# Side-chain swaps in a minibinder for a DUF3303 protein

The target is a DUF3303 domain-containing protein from Mycobacteriaceae.

Target sequence: MKYLVQWTLEPEGTRAAAKRFLQTGGKPPDGVTQLGRWFGLNGSGCSVVEAADPKGVFSLVSEWQEFMQISATPVLEDDEAGEILAKLYG

Starting binder: STLTIEATLSETEDYLGSDTMVVDGITYTILYLDVYRKDGENRVAVHLEDKDGNKLTVVLIVHPDN

Every structure here is predicted, and every verdict on binding is computed from those structures rather than measured.

## The loop and third strand near target Pro54 and Ala72

If we make the swap D19V, is the binder predicted to hold the target any differently? Yes, it loses much of its hold. Binder Asp19 sits in a loop and only grazes target Pro54, yet with valine the binder has no reliable bound position. So faint a contact does not explain the loss. The starting design remains the current lead.

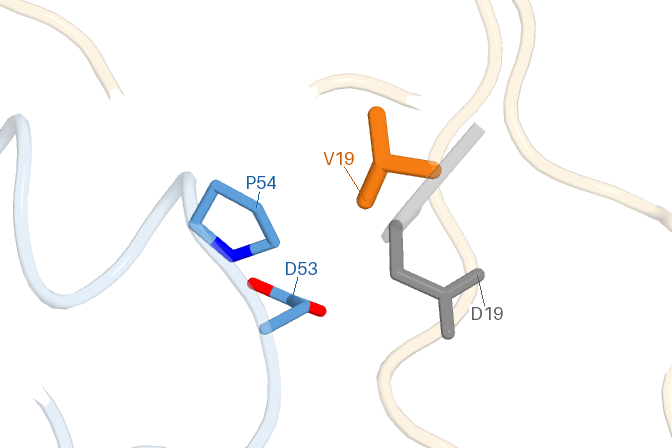
D19V overlaid on the lead's pose near target Asp53 and Pro54, with the old side chain gray, the new one orange and target residues blue. Each close-up shows one of several predicted models, with close polar atoms joined by dashes; a bond that most other predictions lack is treated as absent in the text.

Up, down or flat: where does L33P send predicted binding? Far down. Binder Leu33, in the third strand, makes a backbone-to-backbone hydrogen bond with target Ala72, and the proline variant cannot be placed with confidence. Proline lacks an amide hydrogen and suits strands poorly, though losing the leucine side chain may matter in itself.

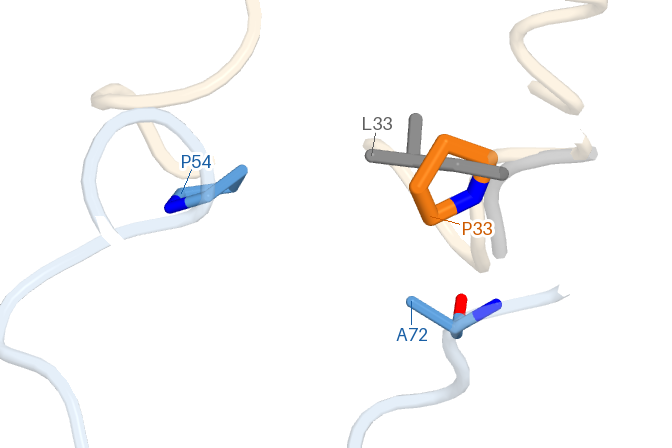
L33P overlaid on the lead's pose, with target Pro54 and Ala72.

Is L33H predicted to bind more tightly than the current lead? No, far less tightly. Histidine could in principle keep the backbone bond to target Ala72, but no dependable complex emerges. This suggests that leucine's shape or hydrophobicity helps position the strand.

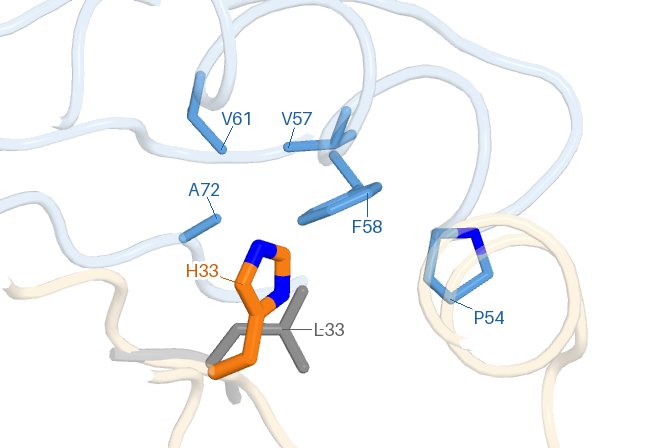
L33H on the lead's pose, with target Pro54, Val57, Phe58, Val61 and Ala72.

## The helix and strands around target Phe58

True or false: L16V is predicted to bind less tightly than the current lead? True, by a wide margin. Binder Leu16, in the helix, rests against target Pro54, Lys55 and Phe58, and its backbone bonds to that of Lys55. With valine the binding mode is uncertain, perhaps because a shorter, beta-branched side chain cannot reproduce leucine's fit.

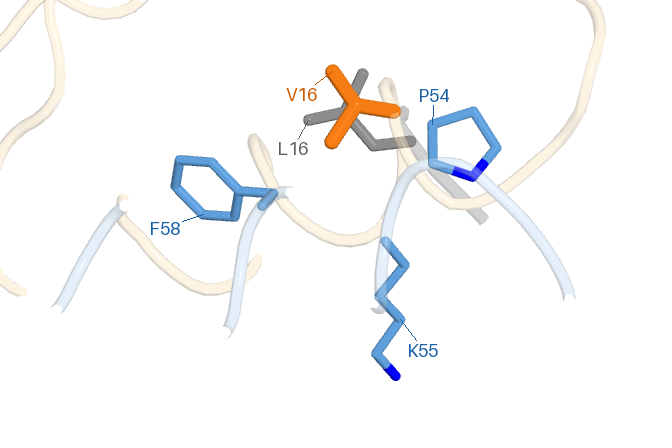
L16V on the lead's pose, with target Pro54, Lys55 and Phe58.

Does L33A gain or lose predicted affinity? It loses a great deal. Alanine keeps an ordinary backbone and adds no polarity, yet the pairing with target Ala72 is no longer reliably modelled. The likely lesson is that binder position 33 needs leucine's bulk as well.

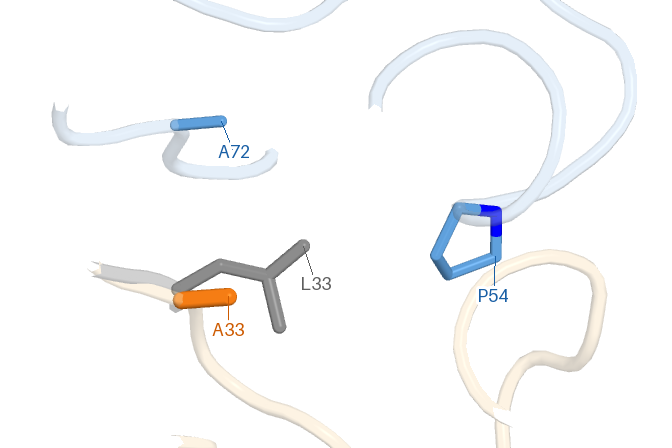
L33A on the lead's pose, with target Pro54 and Ala72.

If we swap in V44L, does the modelled hold change? Yes, it weakens sharply. Binder Val44, in the fourth strand, lies against target Phe58, while the leucine variant has no trustworthy placement. Both residues are hydrophobic, so the trouble may be leucine's extra length or weaker preference for strands.

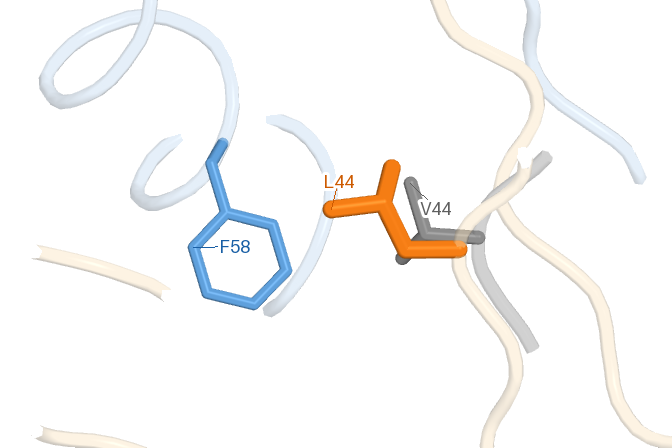
V44L beside target Phe58.

Is predicted binding up, down or flat with L33N? Steeply down. Asparagine is close to leucine in size but polar, and the lead's arrangement against target Ala72 gives way to an uncertain one. Approximate size is apparently not enough here.

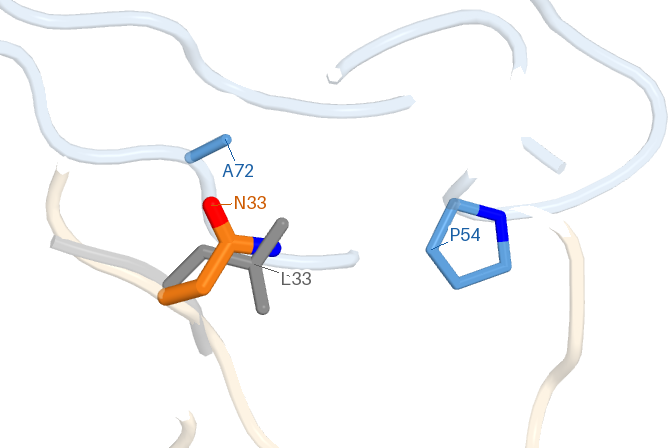
L33N on the lead's pose, with target Pro54 and Ala72.

Does L33Y bind more tightly than the current lead in the prediction? No, much less tightly. Tyrosine offers ample hydrophobic surface, but yields no convincing complex in which to look for the bond to target Ala72. With smaller, polar and aromatic replacements all faring badly, binder position 33 seems to depend on leucine's particular fit.

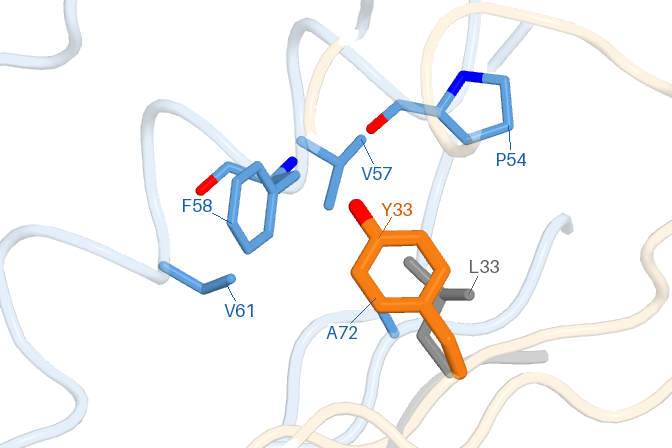
L33Y on the lead's pose, with target Pro54, Val57, Phe58, Val61 and Ala72.

## The two ends of the target helix

True or false: R37Y weakens predicted binding? True, and greatly. Binder Arg37, in the third strand, lies against target Glu66, whereas the tyrosine variant finds no clear seat on the target. A long, flexible, positive side chain plausibly suits this acidic neighbor better than a rigid ring does.

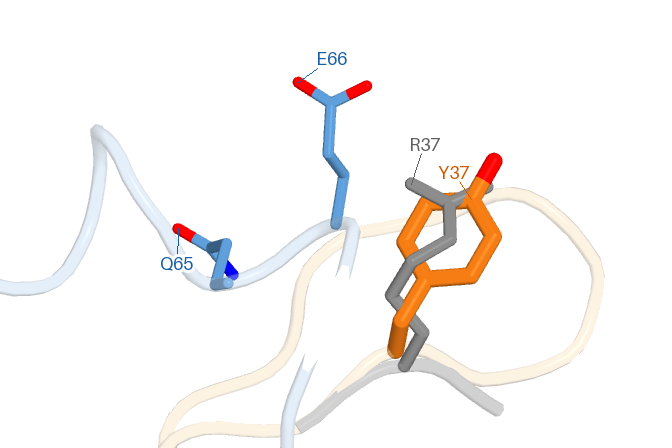
R37Y on the lead's pose, with target Gln65 and Glu66.

Does S18R gain or lose computed affinity against the current lead? It loses heavily. Binder Ser18, in the loop, only brushes target Asp53 and Pro54. Arginine might seem a natural partner for the aspartate, but no reliable complex is predicted, and the original contacts do not reveal why.

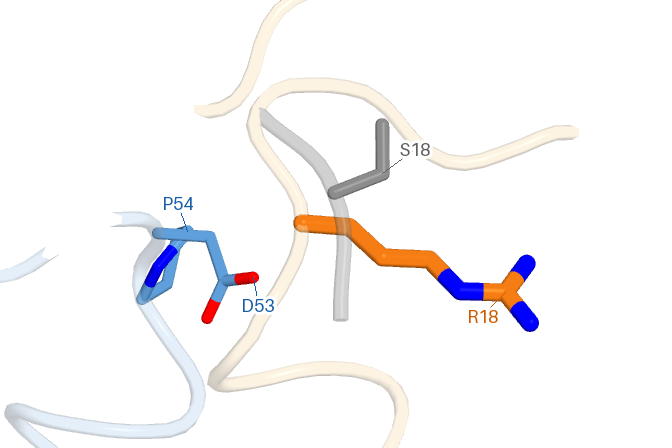
S18R on the lead's pose, with target Asp53 and Pro54.

If we swap in L16F, is the predicted hold any different? Yes, it is far weaker. The packing of binder Leu16 on target Pro54, Lys55 and Phe58 is replaced by no well-defined interface. Since both a smaller and a larger hydrophobic residue lose, shape probably counts for more than hydrophobicity alone.

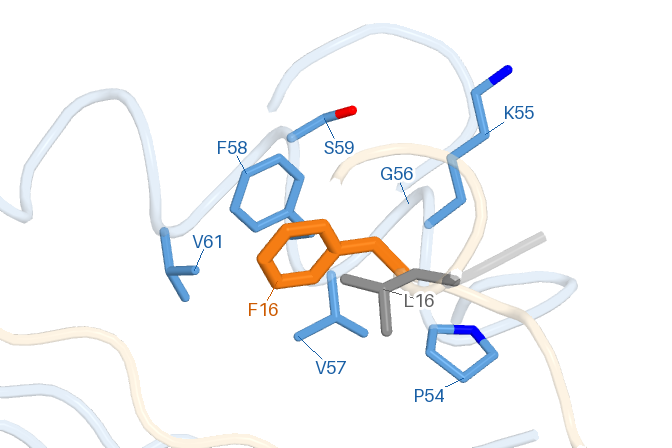
L16F on the lead's pose, with target residues including Pro54, Lys55 and Phe58.

Up, down or flat: what does I30W do to modelled binding? It goes far down. Binder Ile30, in the third strand, makes only glancing contact with target Pro54 and Pro74. Tryptophan leaves the binder's placement in doubt, possibly through crowding, although the contacts do not establish a cause.

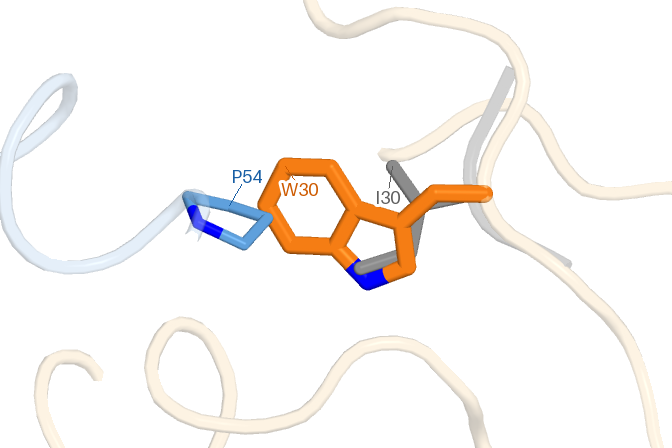
I30W on the lead's pose, with target Pro54.

Is R37S expected to bind more tightly than the current lead? No, far less tightly, and without a credible bound arrangement. Serine lacks the reach that binder Arg37 uses to meet target Glu66. Like tyrosine, it also removes a positive charge, which may be the common cause.

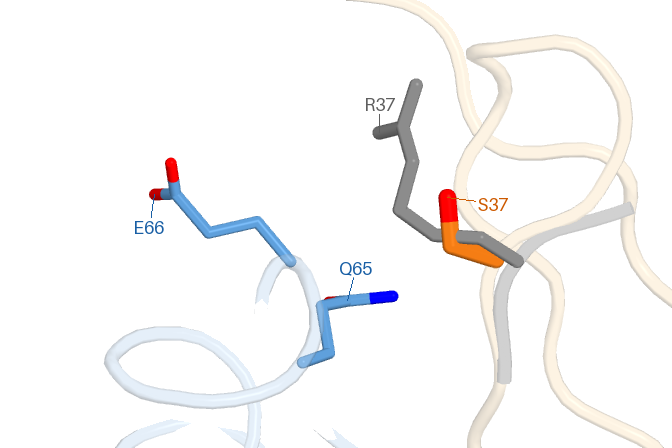
R37S on the lead's pose, with target Gln65 and Glu66.

True or false: N42S is predicted to bind less tightly than the current lead? False; the two are roughly equal. Binder Asn42, in the fourth strand, rests on target Gln65, and serine hydrogen-bonds to that residue instead. One modest contact seems to replace another, and the swap is not carried forward.

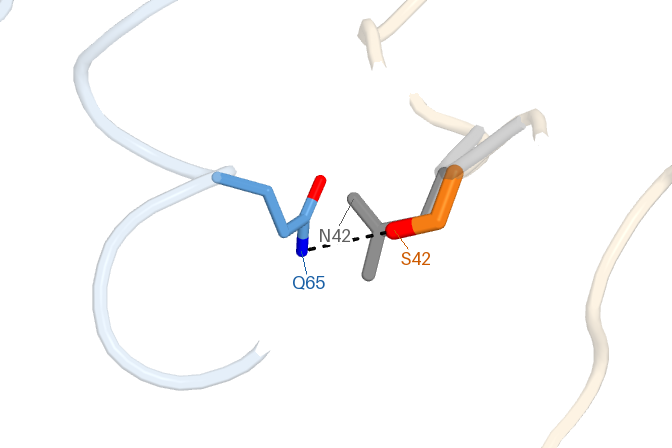
N42S beside target Gln65.

## The Phe58 patch and the neighboring target strand

Does L9I gain or lose predicted affinity? It gains. Binder Leu9, in the helix, presses against target Phe58, while isoleucine scarcely reaches it. A lighter contact does not account for the improvement, so the cause remains open. The L9I variant becomes the current lead.

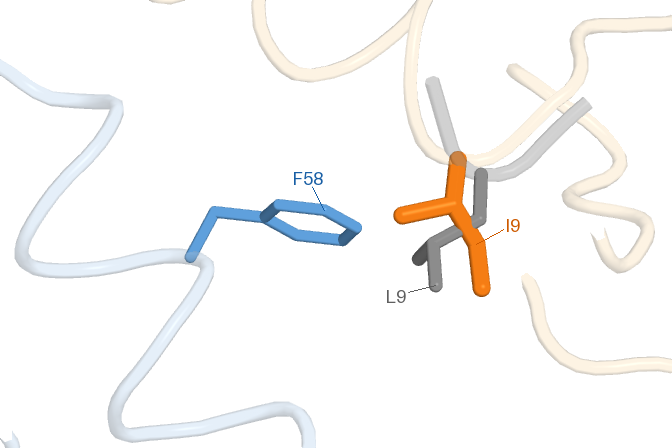
L9I beside target Phe58.

If we add Y32Q, does the modelled hold change? Yes, the binder holds on better. Glutamine at this third-strand position lies against target Thr73, as tyrosine does. Nearby, a backbone hydrogen bond appears between binder Leu31 and target Thr73, while binder Arg37 loses its packing on target Glu66. The slimmer side chain may let the strands settle together more favorably. The current lead now carries L9I/Y32Q.

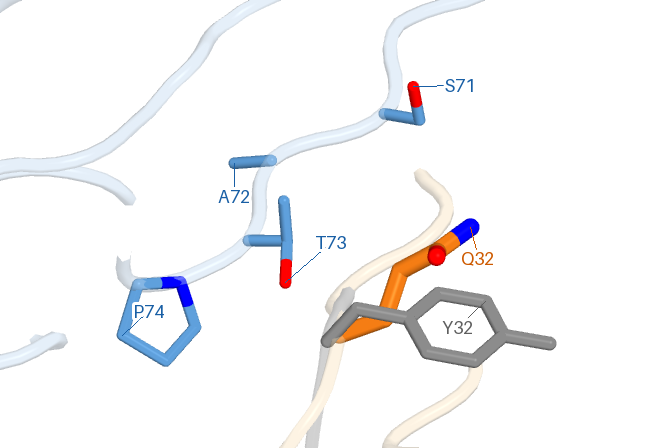
Y32Q beside target Ser71, Ala72, Thr73 and Pro74.

Up, down or flat: how does D34V affect predicted binding? Flat. Binder Asp34, in the third strand, skims target Ile70 and Ser71, whereas valine packs against Gln69 and Ser71. Binder Gln32 trades its packing on target Thr73 for a hydrogen bond and now leans on Ser71, and binder Val35 gains packing on target Ile70. However, the bond between binder Leu31 and target Thr73 disappears. The gains and losses appear to cancel, and the lead keeps Asp34.

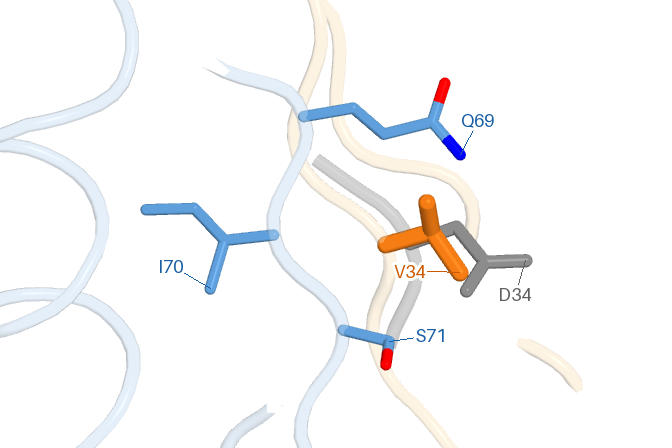
D34V beside target Gln69, Ile70 and Ser71.

Is L16P predicted to bind more tightly than the current lead? No, far less tightly. Binder Leu16 supplies both packing around target Phe58 and a backbone bond to target Lys55, and this round gives no secure complex without it. As with valine and phenylalanine, leucine's fit is probably lost, and proline may also distort the helix.

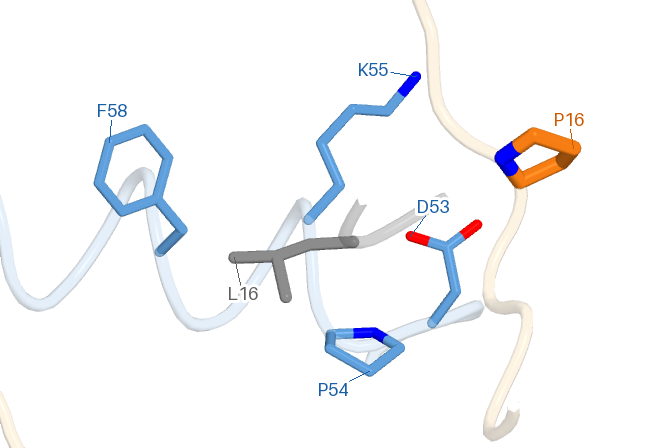
L16P on the lead's pose, with target Asp53, Pro54, Lys55 and Phe58.

True or false: V35F is predicted to bind less tightly than the current lead? False; the prediction is far tighter binding. Binder Val35, in the third strand, touches target Val61 and Gln65 and shares a backbone-to-backbone hydrogen bond with Ile70. Phenylalanine keeps all of this and extends the packing to target Val57, Phe58 and Ile70. Its ring likely fills a hydrophobic space between the target's helix and strand.

Elsewhere, binder Ile9 now packs against target Phe58, binder Arg37 returns to target Glu66, and a backbone hydrogen bond links binder Tyr36 with target Gln65. Binder Leu31 and Gln32 give up their contacts with target Thr73, and binder Val44 no longer packs against Phe58. V35F joins the current lead.

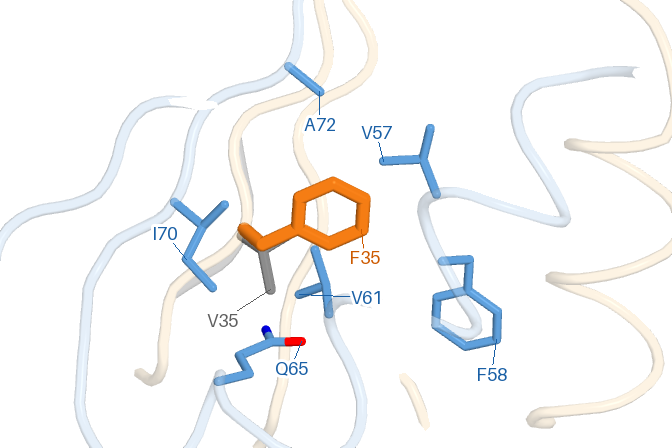
V35F among target Val57, Phe58, Val61, Gln65, Ile70 and Ala72.

## The whole interface

The best design overall is L9I/Y32Q/V35F. Its interface is modelled with confidence, and it is predicted to bind far better than the start.

Final binder: STLTIEATISETEDYLGSDTMVVDGITYTILQLDFYRKDGENRVAVHLEDKDGNKLTVVLIVHPDN

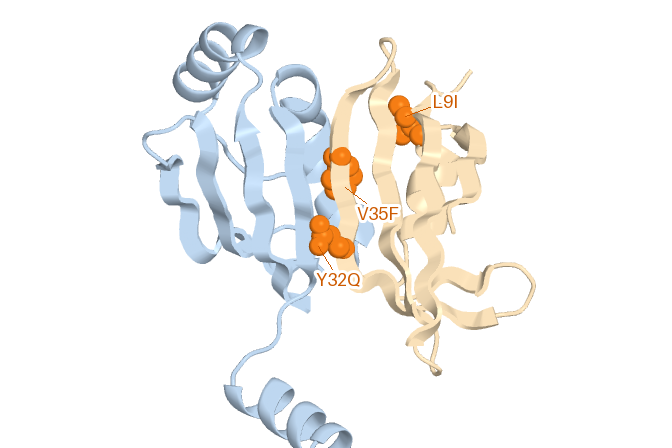
The final complex, with the target pale blue, the binder pale orange and the L9I/Y32Q/V35F side chains as orange spheres.

The predictions favor a binder that covers the hydrophobic patch around target Phe58 while pairing a strand with the backbone of target Ile70 and Ala72. Phenylalanine at binder position 35 does both jobs and gives the largest predicted gain. From the binder's helix, Ile9, Thr12, Glu13 and Leu16 also meet Phe58, with isoleucine preferred over leucine at position 9. At positions 16 and 33, leucine far outperforms every replacement tried.

At the edges, the predictions favor polar binder side chains: glutamine over tyrosine at 32, arginine at 37 beside target Glu66, and either asparagine or serine at 42 beside target Gln65. Extra packing from valine at 34 brings no clear benefit.

They disfavor proline, smaller side chains or aromatic rings in place of binder Leu16 and Leu33, polar residues at 33, and tyrosine or serine at 37. Leucine at 44, tryptophan at 30, arginine at 18 and valine at 19 are also best avoided. The last three replace residues that hardly meet the target, so a light contact is no sign that a position is free to change.